Designing a minibinder against orotate phosphoribosyltransferase

The target is orotate phosphoribosyltransferase from a candidate-phylum bacterium.

Target sequence: MSEVSPQTIEKVAAAMFDSGLLKFGEFTLKSGLVSPFYIDLRQAQSFPDTFAAIINAYGEMLADADESVFLAGVPEAATPLAAALGYKLHRKLLQPRKVVKDHGTKSSVEGAFEEGDKVVLVDDLITKGDSKLEAIAQVEDAGLVIEKFIVLVDREQGGLDMIREKGYVIEAAFGITKLIESLYAQSKITKQQHDTVLDFIKNN

Starting binder: SPSSINLAEAKDLTPEEREMLDKLKEIVIDFAYDADDEDLVEDLEDLLEEIAEYPDDPVMQILREDSEEMLAEVKEVQSR

In silico complex, binder last:
Amino acid sequence: MSEVSPQTIEKVAAAMFDSGLLKFGEFTLKSGLVSPFYIDLRQAQSFPDTFAAIINAYGEMLADADESVFLAGVPEAATPLAAALGYKLHRKLLQPRKVVKDHGTKSSVEGAFEEGDKVVLVDDLITKGDSKLEAIAQVEDAGLVIEKFIVLVDREQGGLDMIREKGYVIEAAFGITKLIESLYAQSKITKQQHDTVLDFIKNN
Amino acid sequence: SPSSINLAEAKDLTPEEREMLDKLKEIVIDFAYDADDEDLVEDLEDLLEEIAEYPDDPVMQILREDSEEMLAEVKEVQSR
Repeated sequence: MSEVSPQTIEKVAAAMFDSGLLKFGEFTLKSGLVSPFYIDLRQAQSFPDTFAAIINAYGEMLADADESVFLAGVPEAATPLAAALGYKLHRKLLQPRKVVKDHGTKSSVEGAFEEGDKVVLVDDLITKGDSKLEAIAQVEDAGLVIEKFIVLVDREQGGLDMIREKGYVIEAAFGITKLIESLYAQSKITKQQHDTVLDFIKNN
Repeated sequence: SPSSINLAEAKDLTPEEREMLDKLKEIVIDFAYDADDEDLVEDLEDLLEEIAEYPDDPVMQILREDSEEMLAEVKEVQSR
């Protein structure tokens, strides 16, 4: 299943808004440049109700996943997410790490696995996809096979298509357009805010 | 409305003014999509250093003020 239910989108959207992970407001600079919104998911785990709503969305995406397949979070932001999912869903975990080795950033995957073992990678968002290729390379270098990549939010900047064109399966719980539509439908944002943000997304 | 400063639509910017405006525009867009992007602070600090080479240019003064405001916002968001 590639997209979660409308009810799940509604709950996640409201929770993210209410916990302040989405900021809406005109941020107009003197030059005329405008940022009508921004999104910062780093603090989601500090809001238990928000974190639970997010976990439930991933649970929906993982409902059909084989229990023999590992979960792994893209380090370091998704490590707590993957741990909570593994605990709640009784799924086995691997821990990719950002580990600096001698001459730069090097990554390793911690856990009890063998070459050829399958993994589902989890992360919070995707924009253009370049950072996901780095995470994919880290996991494949360890000898693992990526069954799929799941993210919470597609920011609709081509990242899903870019990853798919490389031959990987990637799914998002929902896109940013549906997030904004849900917030408007729930009266969390005004019609003007809704229209301004969607126009910004369309043109940038 | 009646009047506003809108450098993004101005047609008589110098090449240097256009370059600084375009860099700031890209950072604003990047912030909107990824407020915790680890490059934002450095990019804004680099932009401010480039702008500082034009201390008497009124357009660069506007861009400096905007870049400082944006840098403060990015730092506030990322400090949590």

All structures here are computer models, and the effects on binding are predicted from them, not measured.

Round 1. What does Y33Q, in the binder's first helix, do to the starting design?

Prediction: It weakens binding. The binder's Tyr33 lies against target Arg155, Gln157 and Phe200, and its backbone hydrogen-bonds to Arg155. The glutamine variant cannot be placed reliably, so losing the ring's broad surface is only a plausible cause. The starting design remains the template, the best so far and the base for new mutations.

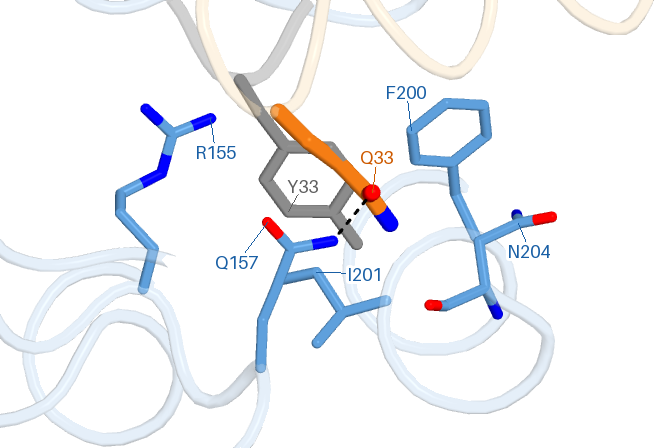
Y33Q near target Arg155, Gln157 and Phe200, with the old side chain gray, the new one orange and target residues blue. These views use one predicted model apiece and draw its polar contacts as dashes; some don't hold up in repeat predictions, and the text doesn't count them.

Round 2. How does V28I/E73Y, changing the first and third helices together, compare?

Prediction: The variant binds more tightly. Binder Val28 touches target Ser35, while the longer isoleucine also reaches the nonpolar Leu33 and Phe200. Tyr73 meets target Phe27 as glutamate did, but a ring probably suits that aromatic neighbor better than a charge. Nearby, binder Asp30 gains a salt bridge to target Arg155, and Tyr33 shifts toward target Phe37. This round cannot divide the credit, and both mutations enter the template.

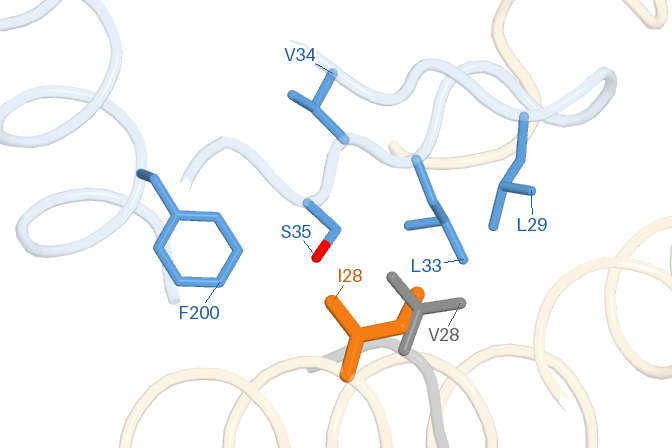
V28I beside target Leu33, Ser35 and Phe200.

Round 3. What follows from D36G, in the loop after the first helix?

Prediction: Binding strengthens. The binder's Asp36 forms a salt bridge and a hydrogen bond with target Arg42, but also sits near the negative Asp40. Glycine hardly meets either. Relief from repulsion, or a more flexible loop, apparently outweighs the lost bonds. D36G joins the template.

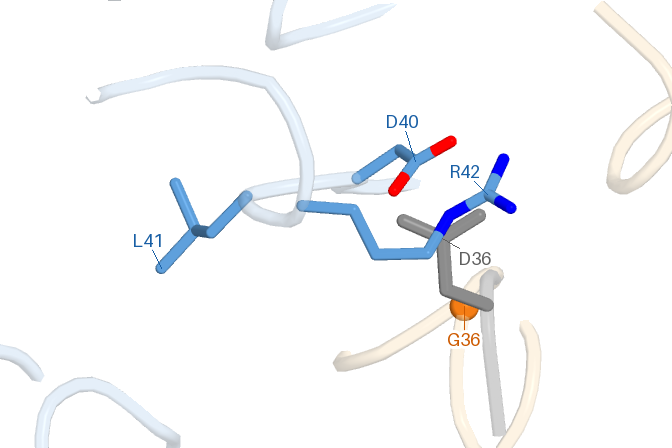
D36G near target Asp40 and Arg42.

Round 4. How does the design fare with E65M in the third helix?

Prediction: It binds much more weakly. Binder Glu65 pairs with target Lys30, a salt bridge that uncharged methionine cannot make. That loss is a likely cause, though no dependable model of the variant complex emerges to confirm it. Glu65 stays.

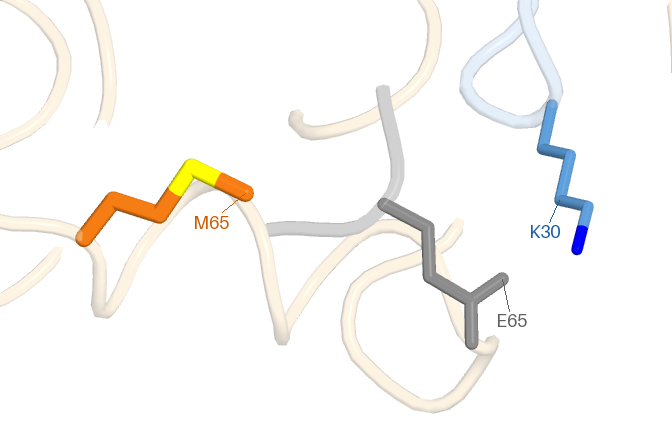
E65M near target Lys30, with the variant overlaid on the earlier design's pose.

Round 5. What is the effect of L7S, in the binder's opening loop?

Prediction: Binding is essentially unchanged. Leu7 rests on target Ser31 and shares a backbone hydrogen bond with it. Ser7 has no lasting contact, but binder Ile5 takes over the packing and Asn6 the hydrogen bond, which suggests an adaptable loop. The template keeps Leu7.

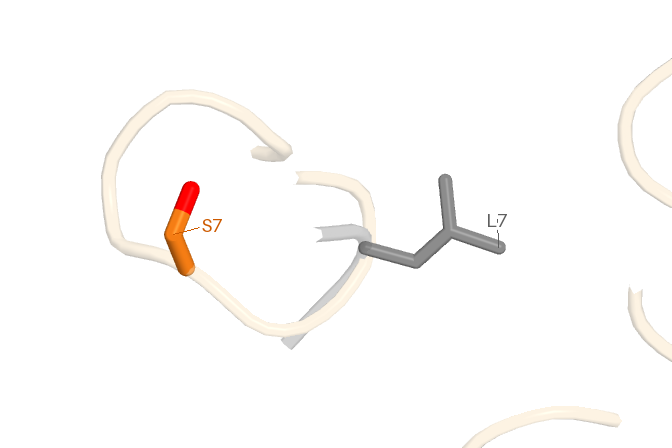
L7S, with the old binder overlaid on the new pose and no target residue near enough to draw.

Round 6. What happens with Q78I, near the end of the third helix?

Prediction: The variant binds about as well as the template. Binder Gln78 hydrogen-bonds to target Arg42 through its backbone, and isoleucine does the same, so the side-chain amide seems dispensable. The mutation is not carried forward.

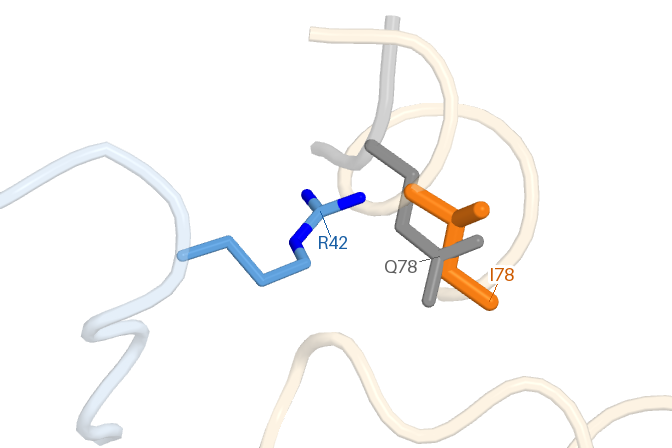
Q78I beside target Arg42.

Round 7. What does G36W do in the loop after the first helix?

Prediction: It weakens binding sharply. Unlike glycine, tryptophan presses against target Asp40 and Arg42 and hydrogen-bonds to Asp40. However, the backbone bonds from binder Gln78 to target Arg42 and from binder Arg80 to target Gln43 disappear. The bulky ring may displace the binder's tail. Gly36, favored over both aspartate and tryptophan, is retained.

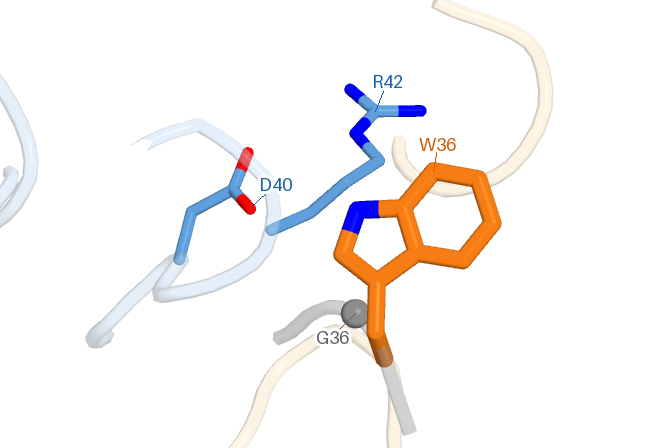
G36W next to target Asp40 and Arg42.

Round 8. How does D30N, in the first helix, affect binding?

Prediction: It makes little difference. The binder's Asp30 forms salt bridges with target Lys128 and Arg155, whereas neutral asparagine offers a hydrogen bond to Arg155. A polar partner appears to be enough here, perhaps because water competes for these charges. The template is unchanged.

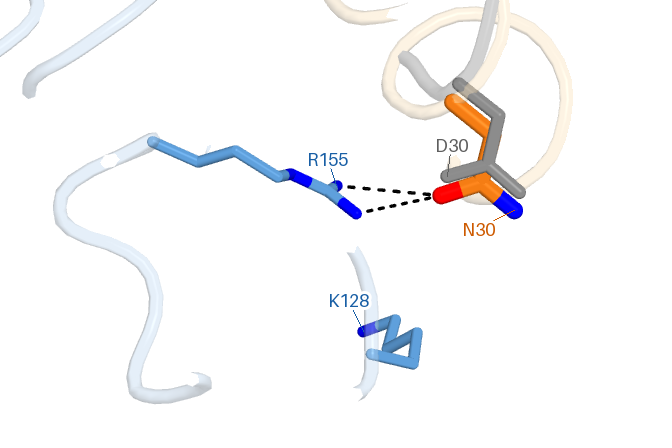
D30N near target Lys128 and Arg155.

Round 9. What comes of I28V, which restores the starting residue?

Prediction: Binding stays about level. Valine keeps the contact with target Ser35 and gives up the one with Leu33. Isoleucine's extra reach thus seems to add little, which points to E73Y as the likelier source of the round 2 gain, although the template has since acquired Gly36. Ile28 remains.

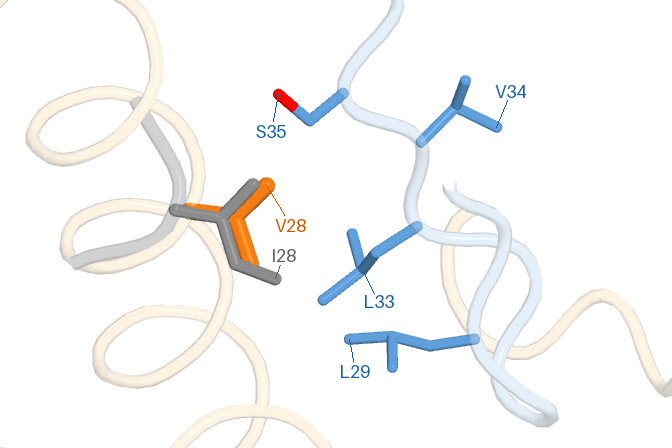
I28V beside target Leu33 and Ser35.

Round 10. How does Q78S compare with the template?

Prediction: This variant binds more weakly. Serine only grazes target Arg42, and the backbone hydrogen bond is gone. Since glutamine and isoleucine both keep that bond, a larger side chain may help hold the helix end in position. Gln78 stays.

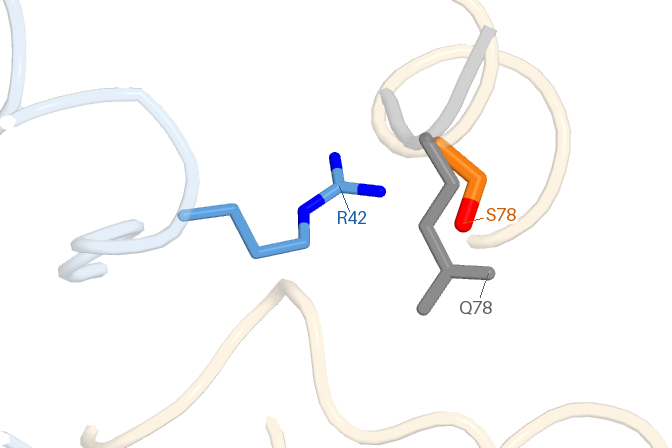
Q78S near target Arg42.

Round 11. And what about Q78P at the same position?

Prediction: Binding is far weaker. Proline loses the bond to target Arg42, and binder Arg80 loses its bonds to target Tyr38 and Gln43. Binder Asp34 gains a salt bridge to Arg42 but also approaches the like-charged target Asp40. Proline lacks a backbone NH and restricts the chain, so it probably distorts the helix end. It is not adopted.

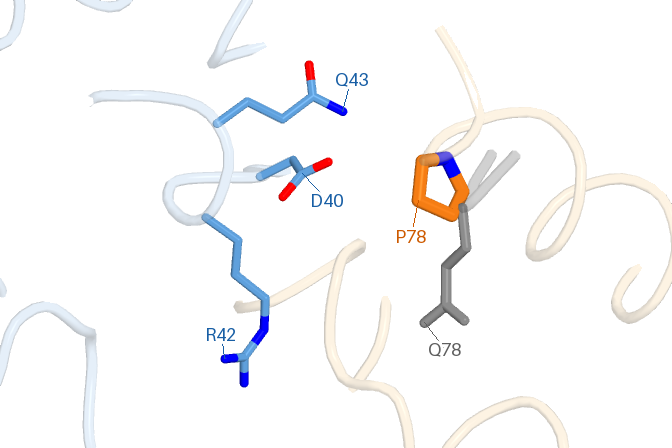
Q78P among target Asp40, Arg42 and Gln43.

Round 12. What does V77M do, one residue earlier in that helix?

Prediction: The mutation weakens binding. Methionine lies against target Tyr38 as valine does, but the position's backbone bond to target Arg42 is lost, along with the bond from binder Arg80 to Tyr38. The longer side chain may push the tail out of place. Val77 is kept.

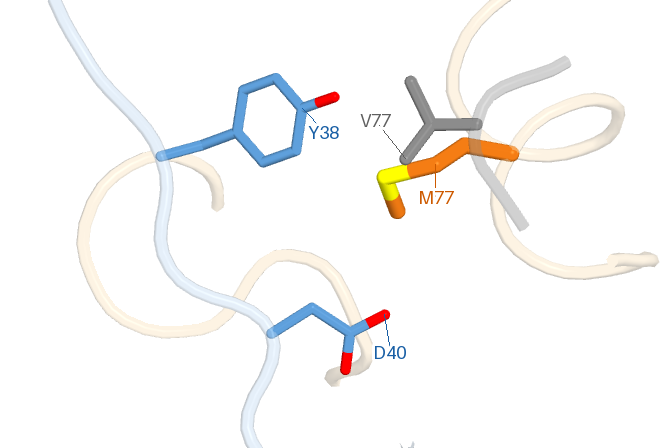
V77M near target Tyr38 and Asp40.

Round 13. What is the outcome of A35I, just after the first helix?

Prediction: The design binds more weakly. Binder Ala35 sits against target Tyr38 and pairs its backbone with that of Ile39. Isoleucine preserves both interactions and adds packing on target Ile39 and Asp40. Yet binder Val77 leaves Tyr38, and the distant bridge from binder Glu65 to target Lys30 breaks, suggesting that the extra bulk shifts the whole binder. Alanine stays.

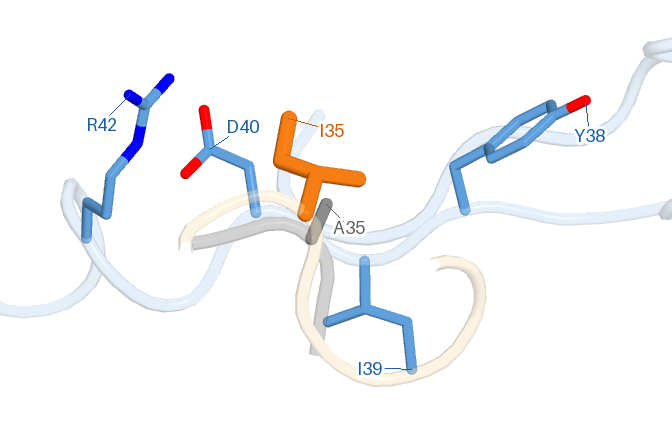
A35I beside target Tyr38, Ile39 and Asp40.

Round 14. How does Y33Q/I62S, in the first and third helices, fare?

Prediction: Together they weaken binding. Gln33 hydrogen-bonds to target Arg155 and Gln157 but lacks tyrosine's packing on Phe37 and Ile176. Ser62 gives up isoleucine's packing on target Lys30 and Ser31, and binder Glu65 loses its bridge to Lys30. Both sites shed nonpolar surface, so either could be responsible, though Y33Q alone was unfavorable in round 1. Neither is kept.

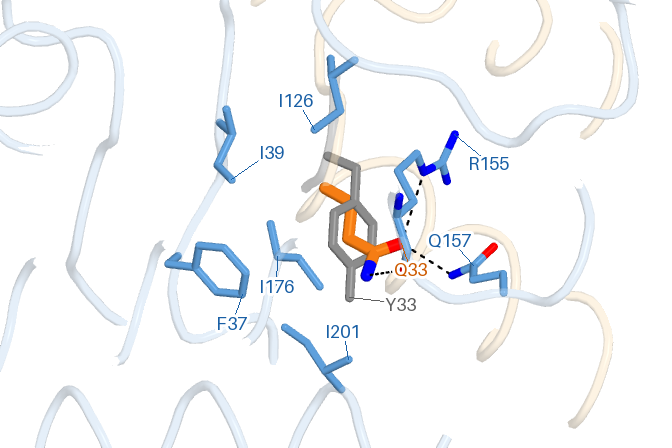
Y33Q with target Phe37, Arg155, Gln157 and Ile176.

Round 15. What results from L63S in the third helix?

Prediction: Binding weakens greatly. Binder Leu63 only brushes target Ser31, so direct contacts do not explain the result, and the variant's position on the target is uncertain. Leucine may instead support the binder's own fold. It remains in the template.

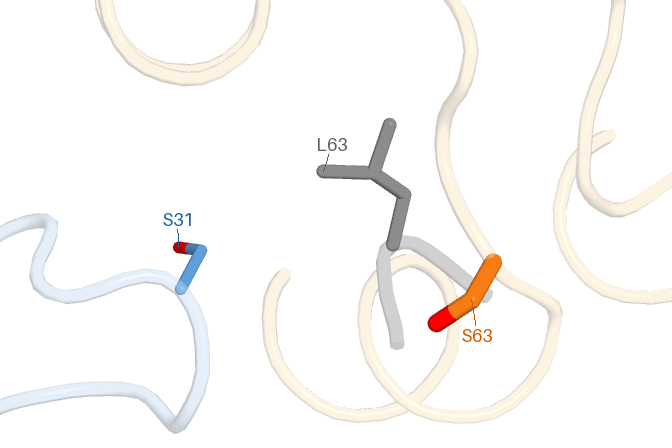
L63S near target Ser31, with the variant overlaid on the earlier design's pose.

Round 16. How does Y33F/V77F compare?

Prediction: The pair binds more weakly than the template. Phe33 still meets target Phe37, Arg155 and Ile176, but loses the Gln157 contact and tyrosine's hydrogen bond to the Arg155 backbone. Phe77 touches target Tyr38 and Asp40, while the same tail hydrogen bonds vanish as with V77M. The missing hydroxyl, the added bulk or both could be the cause. The template stands.

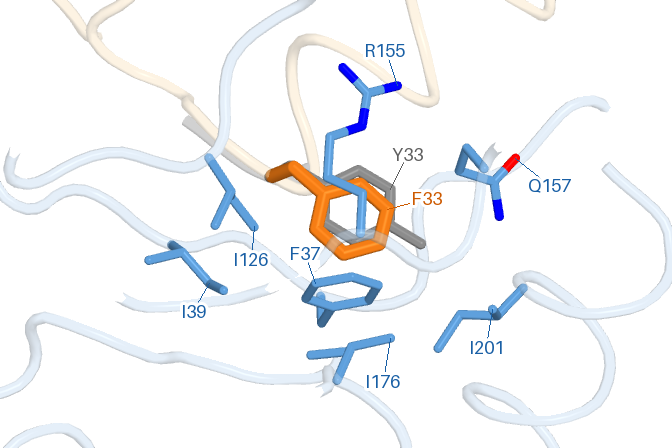
Y33F near target Phe37, Arg155 and Ile176.

Round 17. What does M70Y do in the middle of the third helix?

Prediction: It strengthens binding. Binder Met70 touches only target Phe27. Tyrosine keeps that contact, extends to target Leu29 and Ser35, and hydrogen-bonds to Ser35, although binder Glu69 slips off Leu29. A ring with a polar tip seems well matched to this nonpolar patch bordered by a serine. M70Y enters the template.

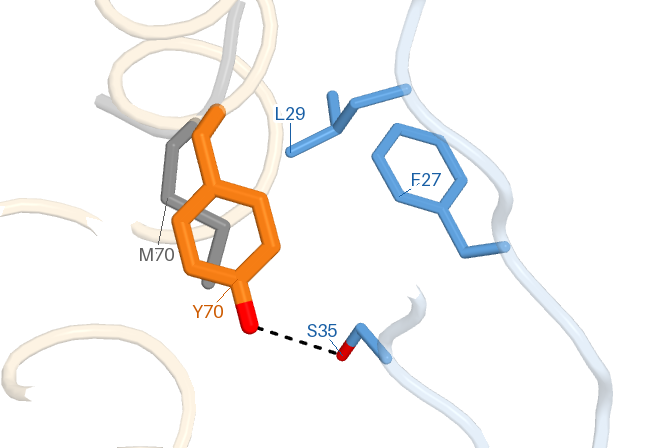
M70Y against target Phe27, Leu29 and Ser35.

The best design overall carries V28I/D36G/M70Y/E73Y. It is predicted to bind much more tightly than the starting design, and its interface is modelled with confidence.

Final binder: SPSSINLAEAKDLTPEEREMLDKLKEIIIDFAYDAGDEDLVEDLEDLLEEIAEYPDDPVMQILREDSEEYLAYVKEVQSR

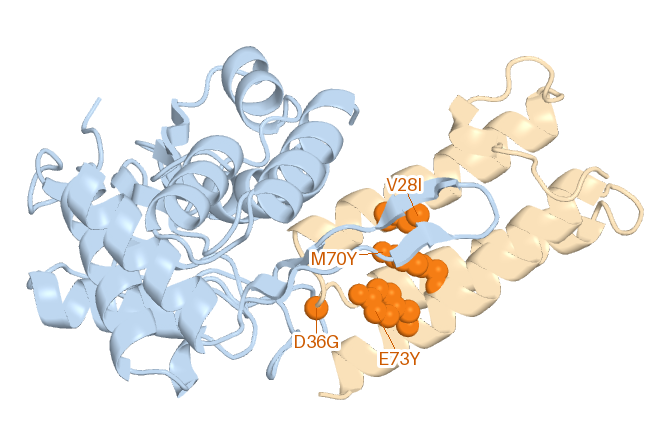
The final complex, with the target pale blue, the binder pale orange and side chains that differ from the start as orange spheres.

What, then, does this target want from a binder? Along the target stretch from Phe27 to Ser35, the predictions favor tyrosine at binder position 70 and probably at 73, with glutamate at 65 facing target Lys30. Leucine is favored at 63, possibly for the fold, and either valine or isoleucine serves at 28. Toward target Phe37 and Arg155, they favor tyrosine at binder position 33, while aspartate or asparagine suits 30.

Around target Tyr38 to Gln43, the predictions favor compact residues that leave backbone hydrogen bonds intact: binder Ala35, Gly36 and Val77, followed by glutamine or isoleucine at 78. They disfavor added bulk at 35, 36 and 77, aspartate at 36, and serine or proline at 78. In this region, extra contacts at the mutated residue tend to come at the cost of others elsewhere.